User: The target is an OB-fold protein from Bacteroidota, possibly a single domain of it: MDIKEIIPVKELRDAFINDRSKAEKLYKNKRVTMKGVAVYVGPDIYALPSIELSDKKDGTSMTLCVLAVSDYLKLRKFSKGQTLVITGEARDLYKESILVVKECKVEEE

The starting binder is a nanobody: QVQLVETGGGLVQAGGSLRLSCAASGRTFGIDIMAWFRQAPGTEREFVALITKGGGTYYADSVKGRFVISRDNDKNMAYLQMNSLKSEDTAIYYCGAFEFLGRDSYDGGYFYLYWGQGTQVTVSS

Here is the predicted structure of the unmutated complex.
Amino acid sequence: MDIKEIIPVKELRDAFINDRSKAEKLYKNKRVTMKGVAVYVGPDIYALPSIELSDKKDGTSMTLCVLAVSDYLKLRKFSKGQTLVITGEARDLYKESILVVKECKVEEE
Amino acid sequence: QVQLVETGGGLVQAGGSLRLSCAASGRTFGIDIMAWFRQAPGTEREFVALITKGGGTYYADSVKGRFVISRDNDKNMAYLQMNSLKSEDTAIYYCGAFEFLGRDSYDGGYFYLYWGQGTQVTVSS
Repeated sequence: MDIKEIIPVKELRDAFINDRSKAEKLYKNKRVTMKGVAVYVGPDIYALPSIELSDKKDGTSMTLCVLAVSDYLKLRKFSKGQTLVITGEARDLYKESILVVKECKVEEE
Repeated sequence: QVQLVETGGGLVQAGGSLRLSCAASGRTFGIDIMAWFRQAPGTEREFVALITKGGGTYYADSVKGRFVISRDNDKNMAYLQMNSLKSEDTAIYYCGAFEFLGRDSYDGGYFYLYWGQGTQVTVSS
């Protein structure tokens, strides 16, 4: 089993804010494993299942983690306030503040 | 608060078609998504199709091109047209409804999921 580097969501998102060119070379269109606290679990603006992560309970969203539509029932397993580890493909900042990560899967640990 | 009733299941030969209906009643104003799931013996309930209030649709890969979901918002109905049925489509089909509570919900939940009792679809080879 491969050991994955787990990146705090604040570090990951802030990389794109602080130096977008460098962050894109490191992360964009690559699978990353991130850790954060769920602040929203539900549909995104396209009605896809999603989880938004922050660095703390009741924090502002830092990453928008979009799951496959087939994973809608899996959302029942997760709650606001829960610490989660999620792997997905990093894309771009939405509204210059929230990193969009697609094809996400929640890690069992 | 929301009741869902599925109809239209039955026995059909492979290659045949069925149309499932789901009627929602009760406090249906907050229903944002209607969906179909299915469960074969010994498996977990799996996603089949969903449709949003605005008409956006999504399908599981296994049914794409063969099944069509639709809804009538005024009648609180959802429909699943199932064509080119295969033996692997045999399952109990459940209508589901999602009521989203918004981001600031006090009860700690972000949506409720309501289920019907299910309707059996059996595809004979």

Where do they meet?

Reply: The site spans the target's Y40 to E52 and V69 to K80. The nanobody, numbered sequentially along its chain, covers it with all three CDRs and the framework residues F37, R45, F47 and W115. Every structure and effect here is a prediction, and none rests on measured binding.

User: What does G109R+Y110N do in CDR3?

Reply: The binder's G109 has no steady contact, while Y110 rests against the target's V41. The pair is predicted to boost binding and becomes the baseline. N110 touches the target's Y40 and V41 and hydrogen-bonds to the V41 backbone, while R109 has no steady partner in this design. The new bond may help, but neither swap can be credited alone.

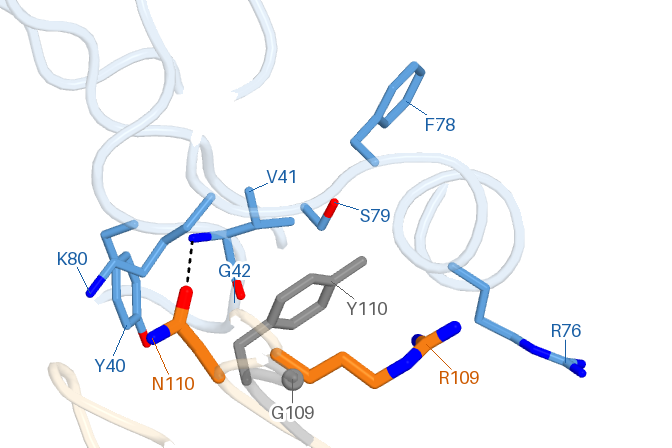
G109R+Y110N near the target's Y40, V41 and K80, with old side chains gray, new ones orange and target residues blue. Here and below, any dashes link polar atoms that lie close in one sampled model; the text follows the consensus of the predictions, so the two can differ.

User: And Y58D in CDR2?

Reply: Y58 hydrogen-bonds to the backbone of the target's Y46 and lies against Y46, L48 and V69. This design is far less likely to bind, by the model, and has no reliable placement. Aspartate probably lacks the reach for that bond and puts charge on a greasy patch.

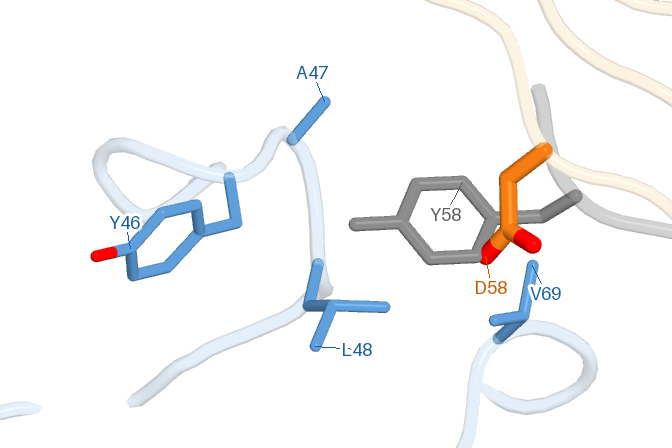
Y58D beside the target's Y46, L48 and V69.

User: G108 in CDR3 makes a backbone hydrogen bond with the target's K80. How does G108P fare?

Reply: It is a better predicted binder and is carried forward. The bond persists, and the binder's backbone link to K80 at R103 gives way to one at S105. Proline may stiffen the loop in a shape that suits this edge.

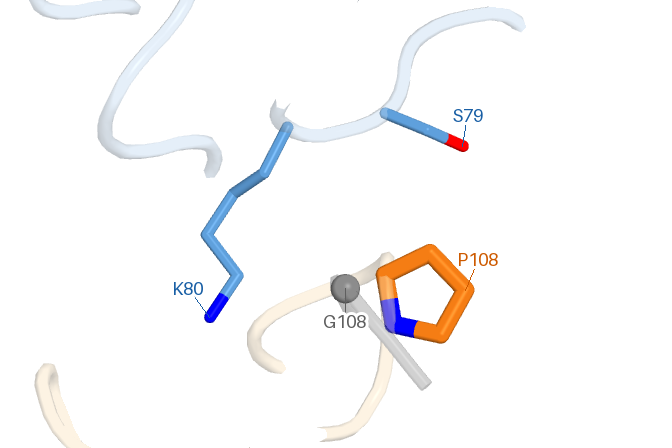
G108P next to the target's S79 and K80.

User: What about F29S in CDR1?

Reply: F29 has no steady contact with the target. With serine, the nanobody is predicted to bind more tightly, so the swap joins the baseline. S29 makes no steady contact either, leaving the gain unexplained.

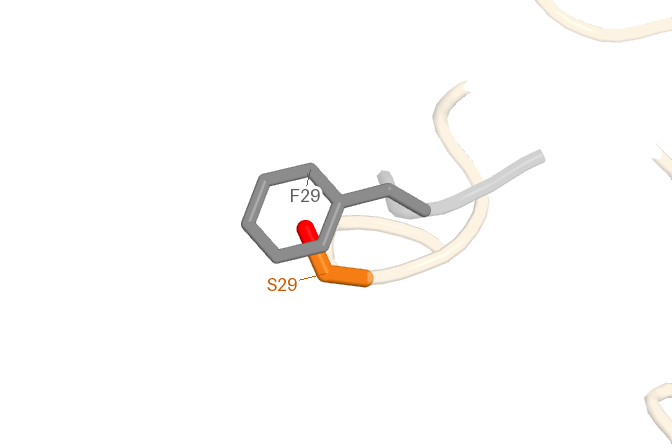
F29S, with no target residue close enough to draw.

User: What happens with F98H+L113E in CDR3?

Reply: F98 sits against the target's Y72, and L113 just grazes L73 and R76. Together the swaps are predicted to diminish binding sharply, and no convincing complex emerges. Both add polarity beside a largely hydrophobic helix face, though either could be responsible.

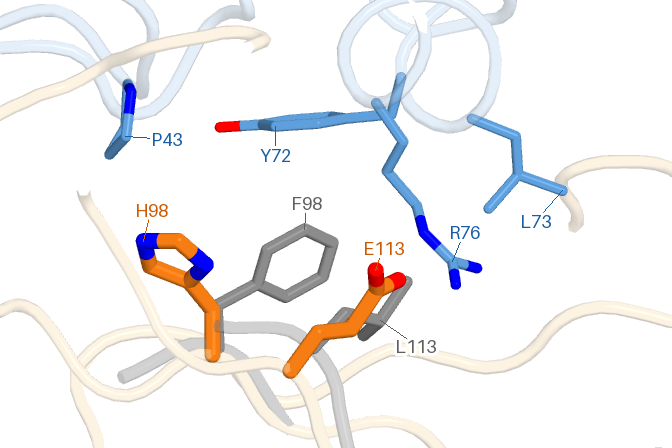
F98H+L113E laid onto the baseline's pose, near the target's Y72, L73 and R76.

User: L50 in CDR2 touches the target's V69 and Y72. What does L50F do?

Reply: It makes a much poorer predicted binder. F50 keeps those partners and adds A47, but the binder's R109, which by now reaches the target, loses its contact with V41 and its hydrogen bond to S79. The ring may be too bulky for the rest of the interface to seat properly.

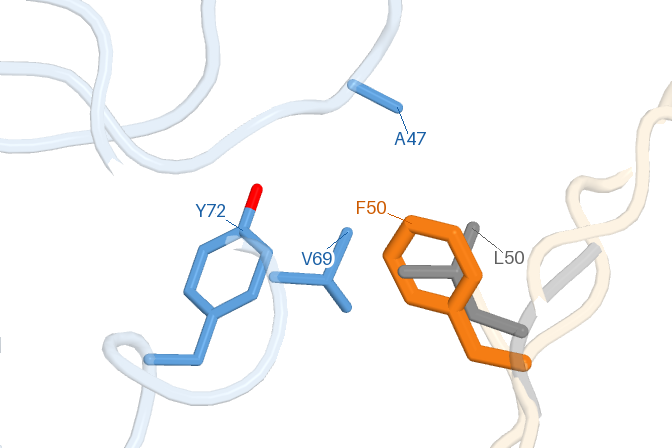
L50F among the target's A47, V69 and Y72.

User: And F111L in CDR3?

Reply: F111 nestles against the target's G42, L75 and R76. The leucine design is predicted to bind far more weakly, with no dependable pose. Leucine is hydrophobic too, but probably cannot fill this space between strand and helix as a flat ring does.

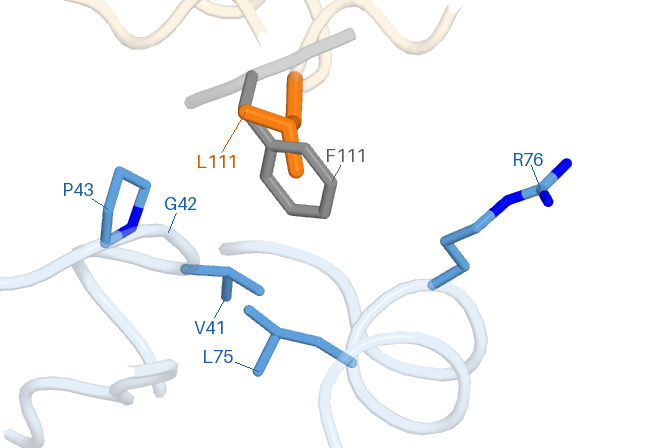
F111L laid onto the baseline's pose, by the target's G42, L75 and R76.

User: How about N110R?

Reply: N110 touches the target's Y40, V41 and K80, and bonds to the V41 backbone through both its own backbone and its side chain. Arginine is predicted to diminish binding greatly. R110 holds no steady contact, and the binder's S105, D107 and P108 lose their bonds to K80. A long, positive side chain beside that lysine may dislodge the loop.

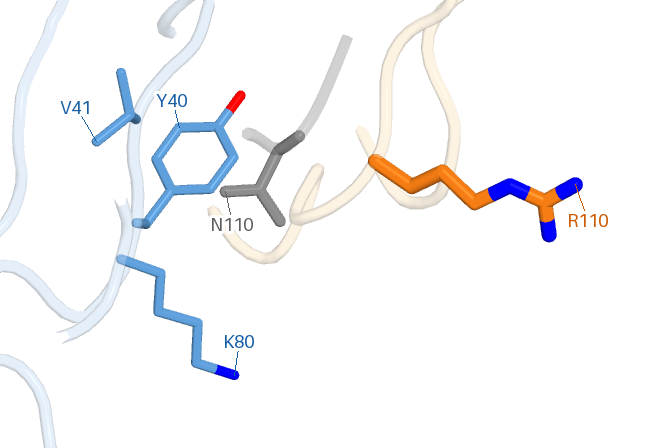
N110R near the target's Y40, V41 and K80.

User: R103 in CDR3 lies against the target's Y40 and forms a salt bridge with E52. What comes of R103M?

Reply: By the model, it is much less likely to bind, and its position on the target is uncertain. Methionine offers a long chain without the charge, which suggests that the salt bridge matters.

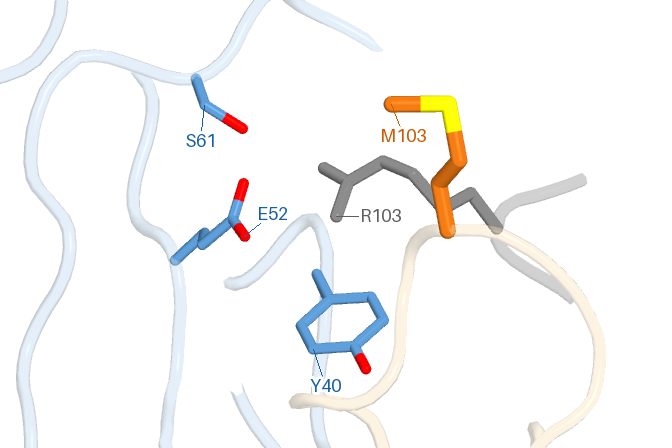
R103M laid onto the baseline's pose, near the target's Y40, E52 and S61.

User: And Y112K in CDR3?

Reply: Y112 has no steady partner on the target. This design is a better predicted binder and becomes the baseline. K112 has no partner either, and the neighboring F111 loses touch with the target's R76, so the contacts do not account for the improvement.

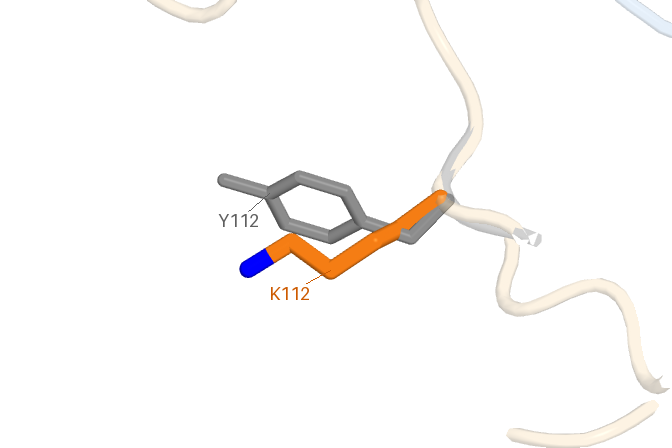
Y112K, with no target residue within drawing range.

User: What does N110D do, given N110's bonds to the target's V41 and contacts with Y40 and K80?

Reply: It is predicted to bind much more weakly. Yet D110 retains those interactions and adds a salt bridge with K80, so contacts alone give no explanation. Perhaps burying a charge against the target's backbone costs more than the bridge returns.

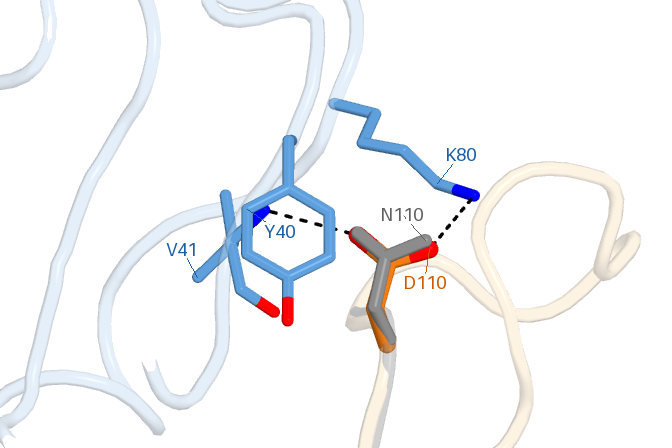
N110D beside the target's Y40, V41 and K80.

User: What about Y106D in CDR3?

Reply: Y106 makes no steady contact with the target. Predicted binding is about the same, and the baseline keeps tyrosine. D106 also finds no partner, consistent with a side chain facing solvent.

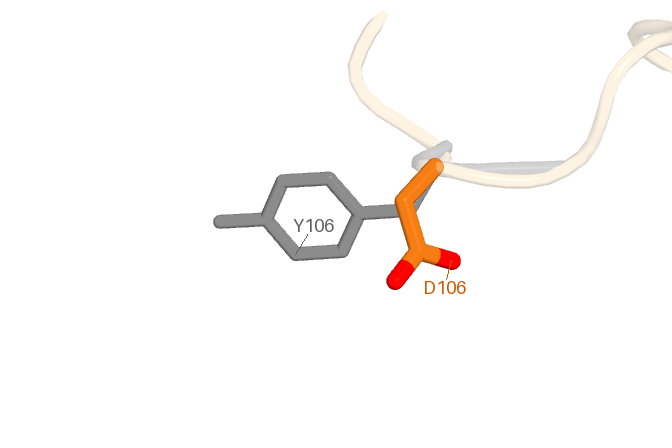
Y106D, with no target residue near enough to show.

User: L113 only brushes the target's L73 and R76. How does L113V fare?

Reply: The result is a far poorer predicted binder. The pose shifts, bringing V113 against the target's Y46, while the binder's I33, F100 and P108 lose touch with P43, Y40 and S79, respectively. Leucine may support the loop's shape or seating more than its light contact suggests.

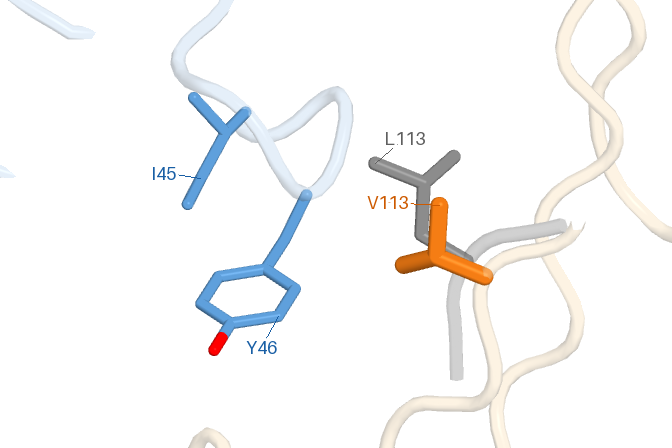
L113V near the target's I45 and Y46, with the old binder laid onto the new pose.

User: And N110F, replacing the asparagine that bonds to the target's V41?

Reply: That swap is predicted to diminish binding greatly. F110 spreads across the target's A38 to V41 and F78 to K80, but the hydrogen bonds to V41 vanish, and the binder's I33 leaves P43 and A47. Taken with arginine and aspartate, this suggests the position needs a small, neutral side chain that can hydrogen-bond.

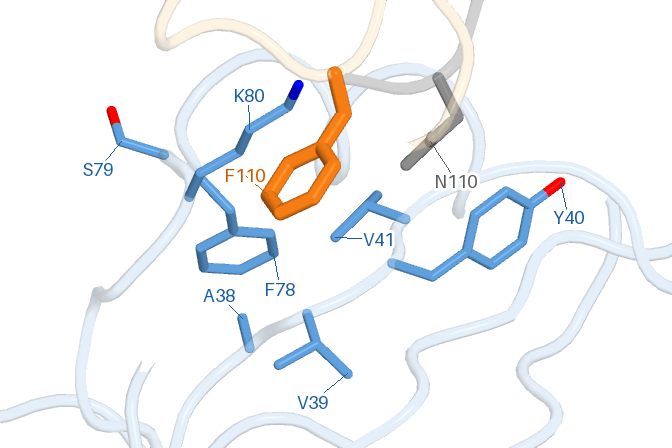
N110F among the target's A38 to V41 and F78 to K80.

User: What does R109K do?

Reply: In the baseline, R109 touches the target's V41 and R76 and hydrogen-bonds to S79 and to the backbones of R76 and F78. The lysine design is far less likely to bind, by the model, and lacks a trustworthy pose. The charge survives, but lysine's single amino group probably cannot replace arginine's broad fan of hydrogen-bond donors.

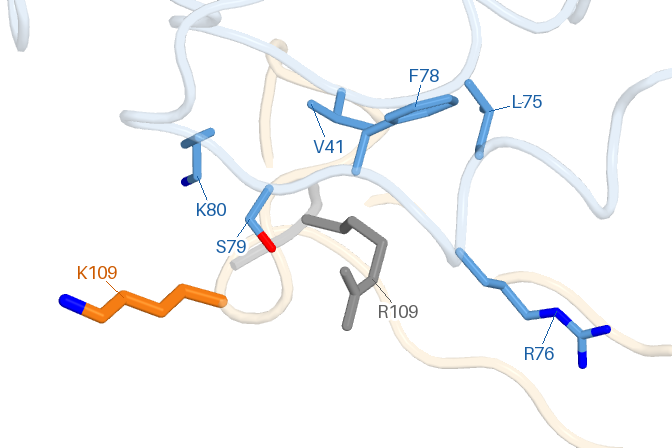
R109K laid onto the baseline's pose, near the target's V41, R76, F78 and S79.

User: D107 in CDR3 bonds through its backbone to the target's K80. What happens with D107S?

Reply: Predicted binding is essentially unchanged, so the baseline stands. S107 makes the same bond, which does not appear to need the acidic side chain.

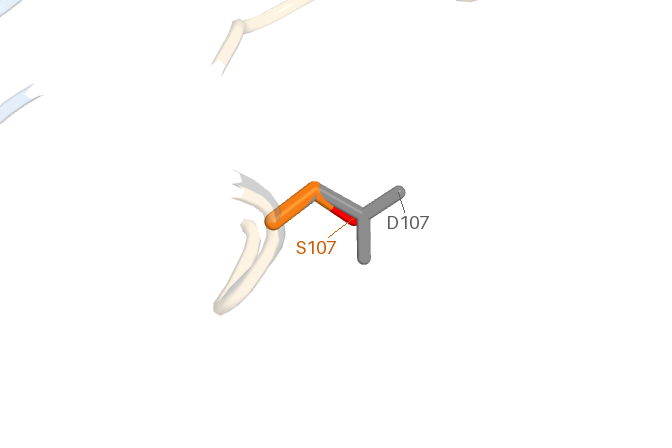
D107S, with no target residue close enough to draw.

User: And L50N, where leucine meets the target's V69 and Y72?

Reply: The nanobody is predicted to bind far more weakly, and no clear docking arrangement emerges. A polar amide likely suits this hydrophobic patch poorly. Alongside L50F, this points to a need for both the right size and nonpolar character.

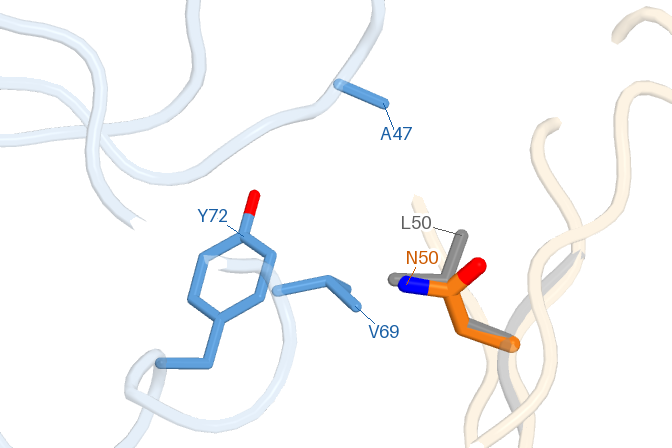
L50N laid onto the baseline's pose, by the target's A47, V69 and Y72.

User: What about I33L+D107Y?

Reply: I33 in CDR1 touches the target's P43 and A47, and D107 has its backbone bond to K80. This design is a much poorer predicted binder. L33 trades P43 for Y72, Y107 has no steady contact, and the binder's P108 and N110 lose touch with S79 and K80, respectively. Altered packing at 33 or bulk at 107 could be the cause, and the pair does not separate them.

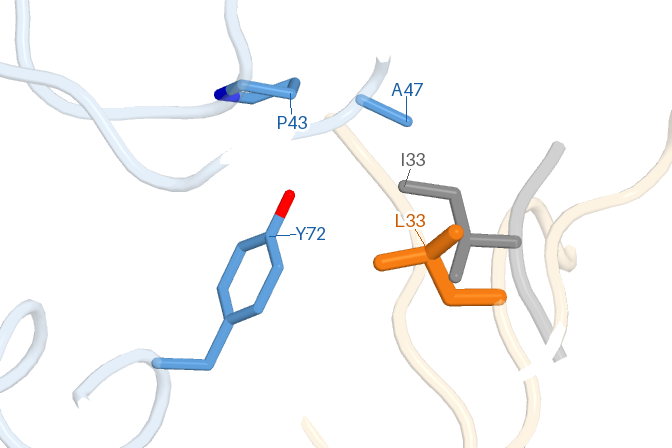
I33L near the target's P43, A47 and Y72.

User: Which design is best overall?

Reply: The one carrying F29S+G108P+G109R+Y110N+Y112K, a far better predicted binder than the start, with a confidently modelled interface: QVQLVETGGGLVQAGGSLRLSCAASGRTSGIDIMAWFRQAPGTEREFVALITKGGGTYYADSVKGRFVISRDNDKNMAYLQMNSLKSEDTAIYYCGAFEFLGRDSYDPRNFKLYWGQGTQVTVSS

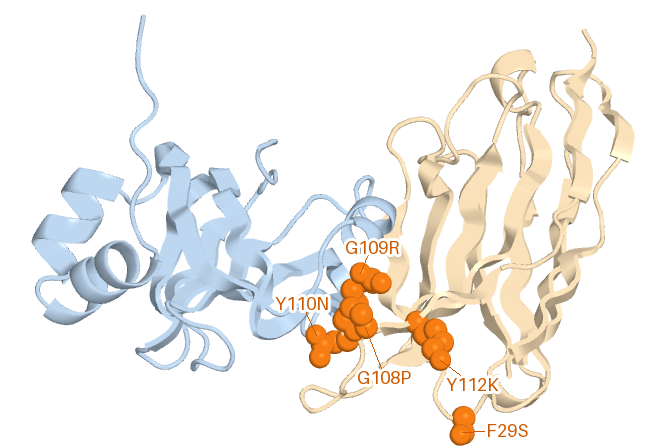
The whole final complex, with the target pale blue, the binder pale orange and side chains that differ from the start as orange spheres.

User: So what does this target want from a binder?

Reply: The predictions favor a CDR3 that hydrogen-bonds along the target's V41 and R76 to K80, with proline at 108, arginine at 109 and a small neutral amide at 110. They also favor a positive R103 facing the target's E52 and an aromatic F111 between V41 to P43 and L75.

Over the target's hydrophobic patch, they favor tyrosine at 58, bonding to the Y46 backbone, and leucine at 50 against V69 and Y72. The binder's I33 and F98 complete that surface, though each is changed only in a pair, and the framework contacts with V69, S70 and L73 go untested. Away from direct contact, serine at 29 and lysine at 112 are favored for unclear reasons, while aspartate at 106 and serine at 107 are tolerated.

The predictions argue against charge or bulk at 110, a ring or amide at 50, aspartate at 58, and an uncharged 103. Even mild-looking swaps such as R109K, F111L and L113V are strongly disfavored, and extra contacts alone do not make a better predicted binder.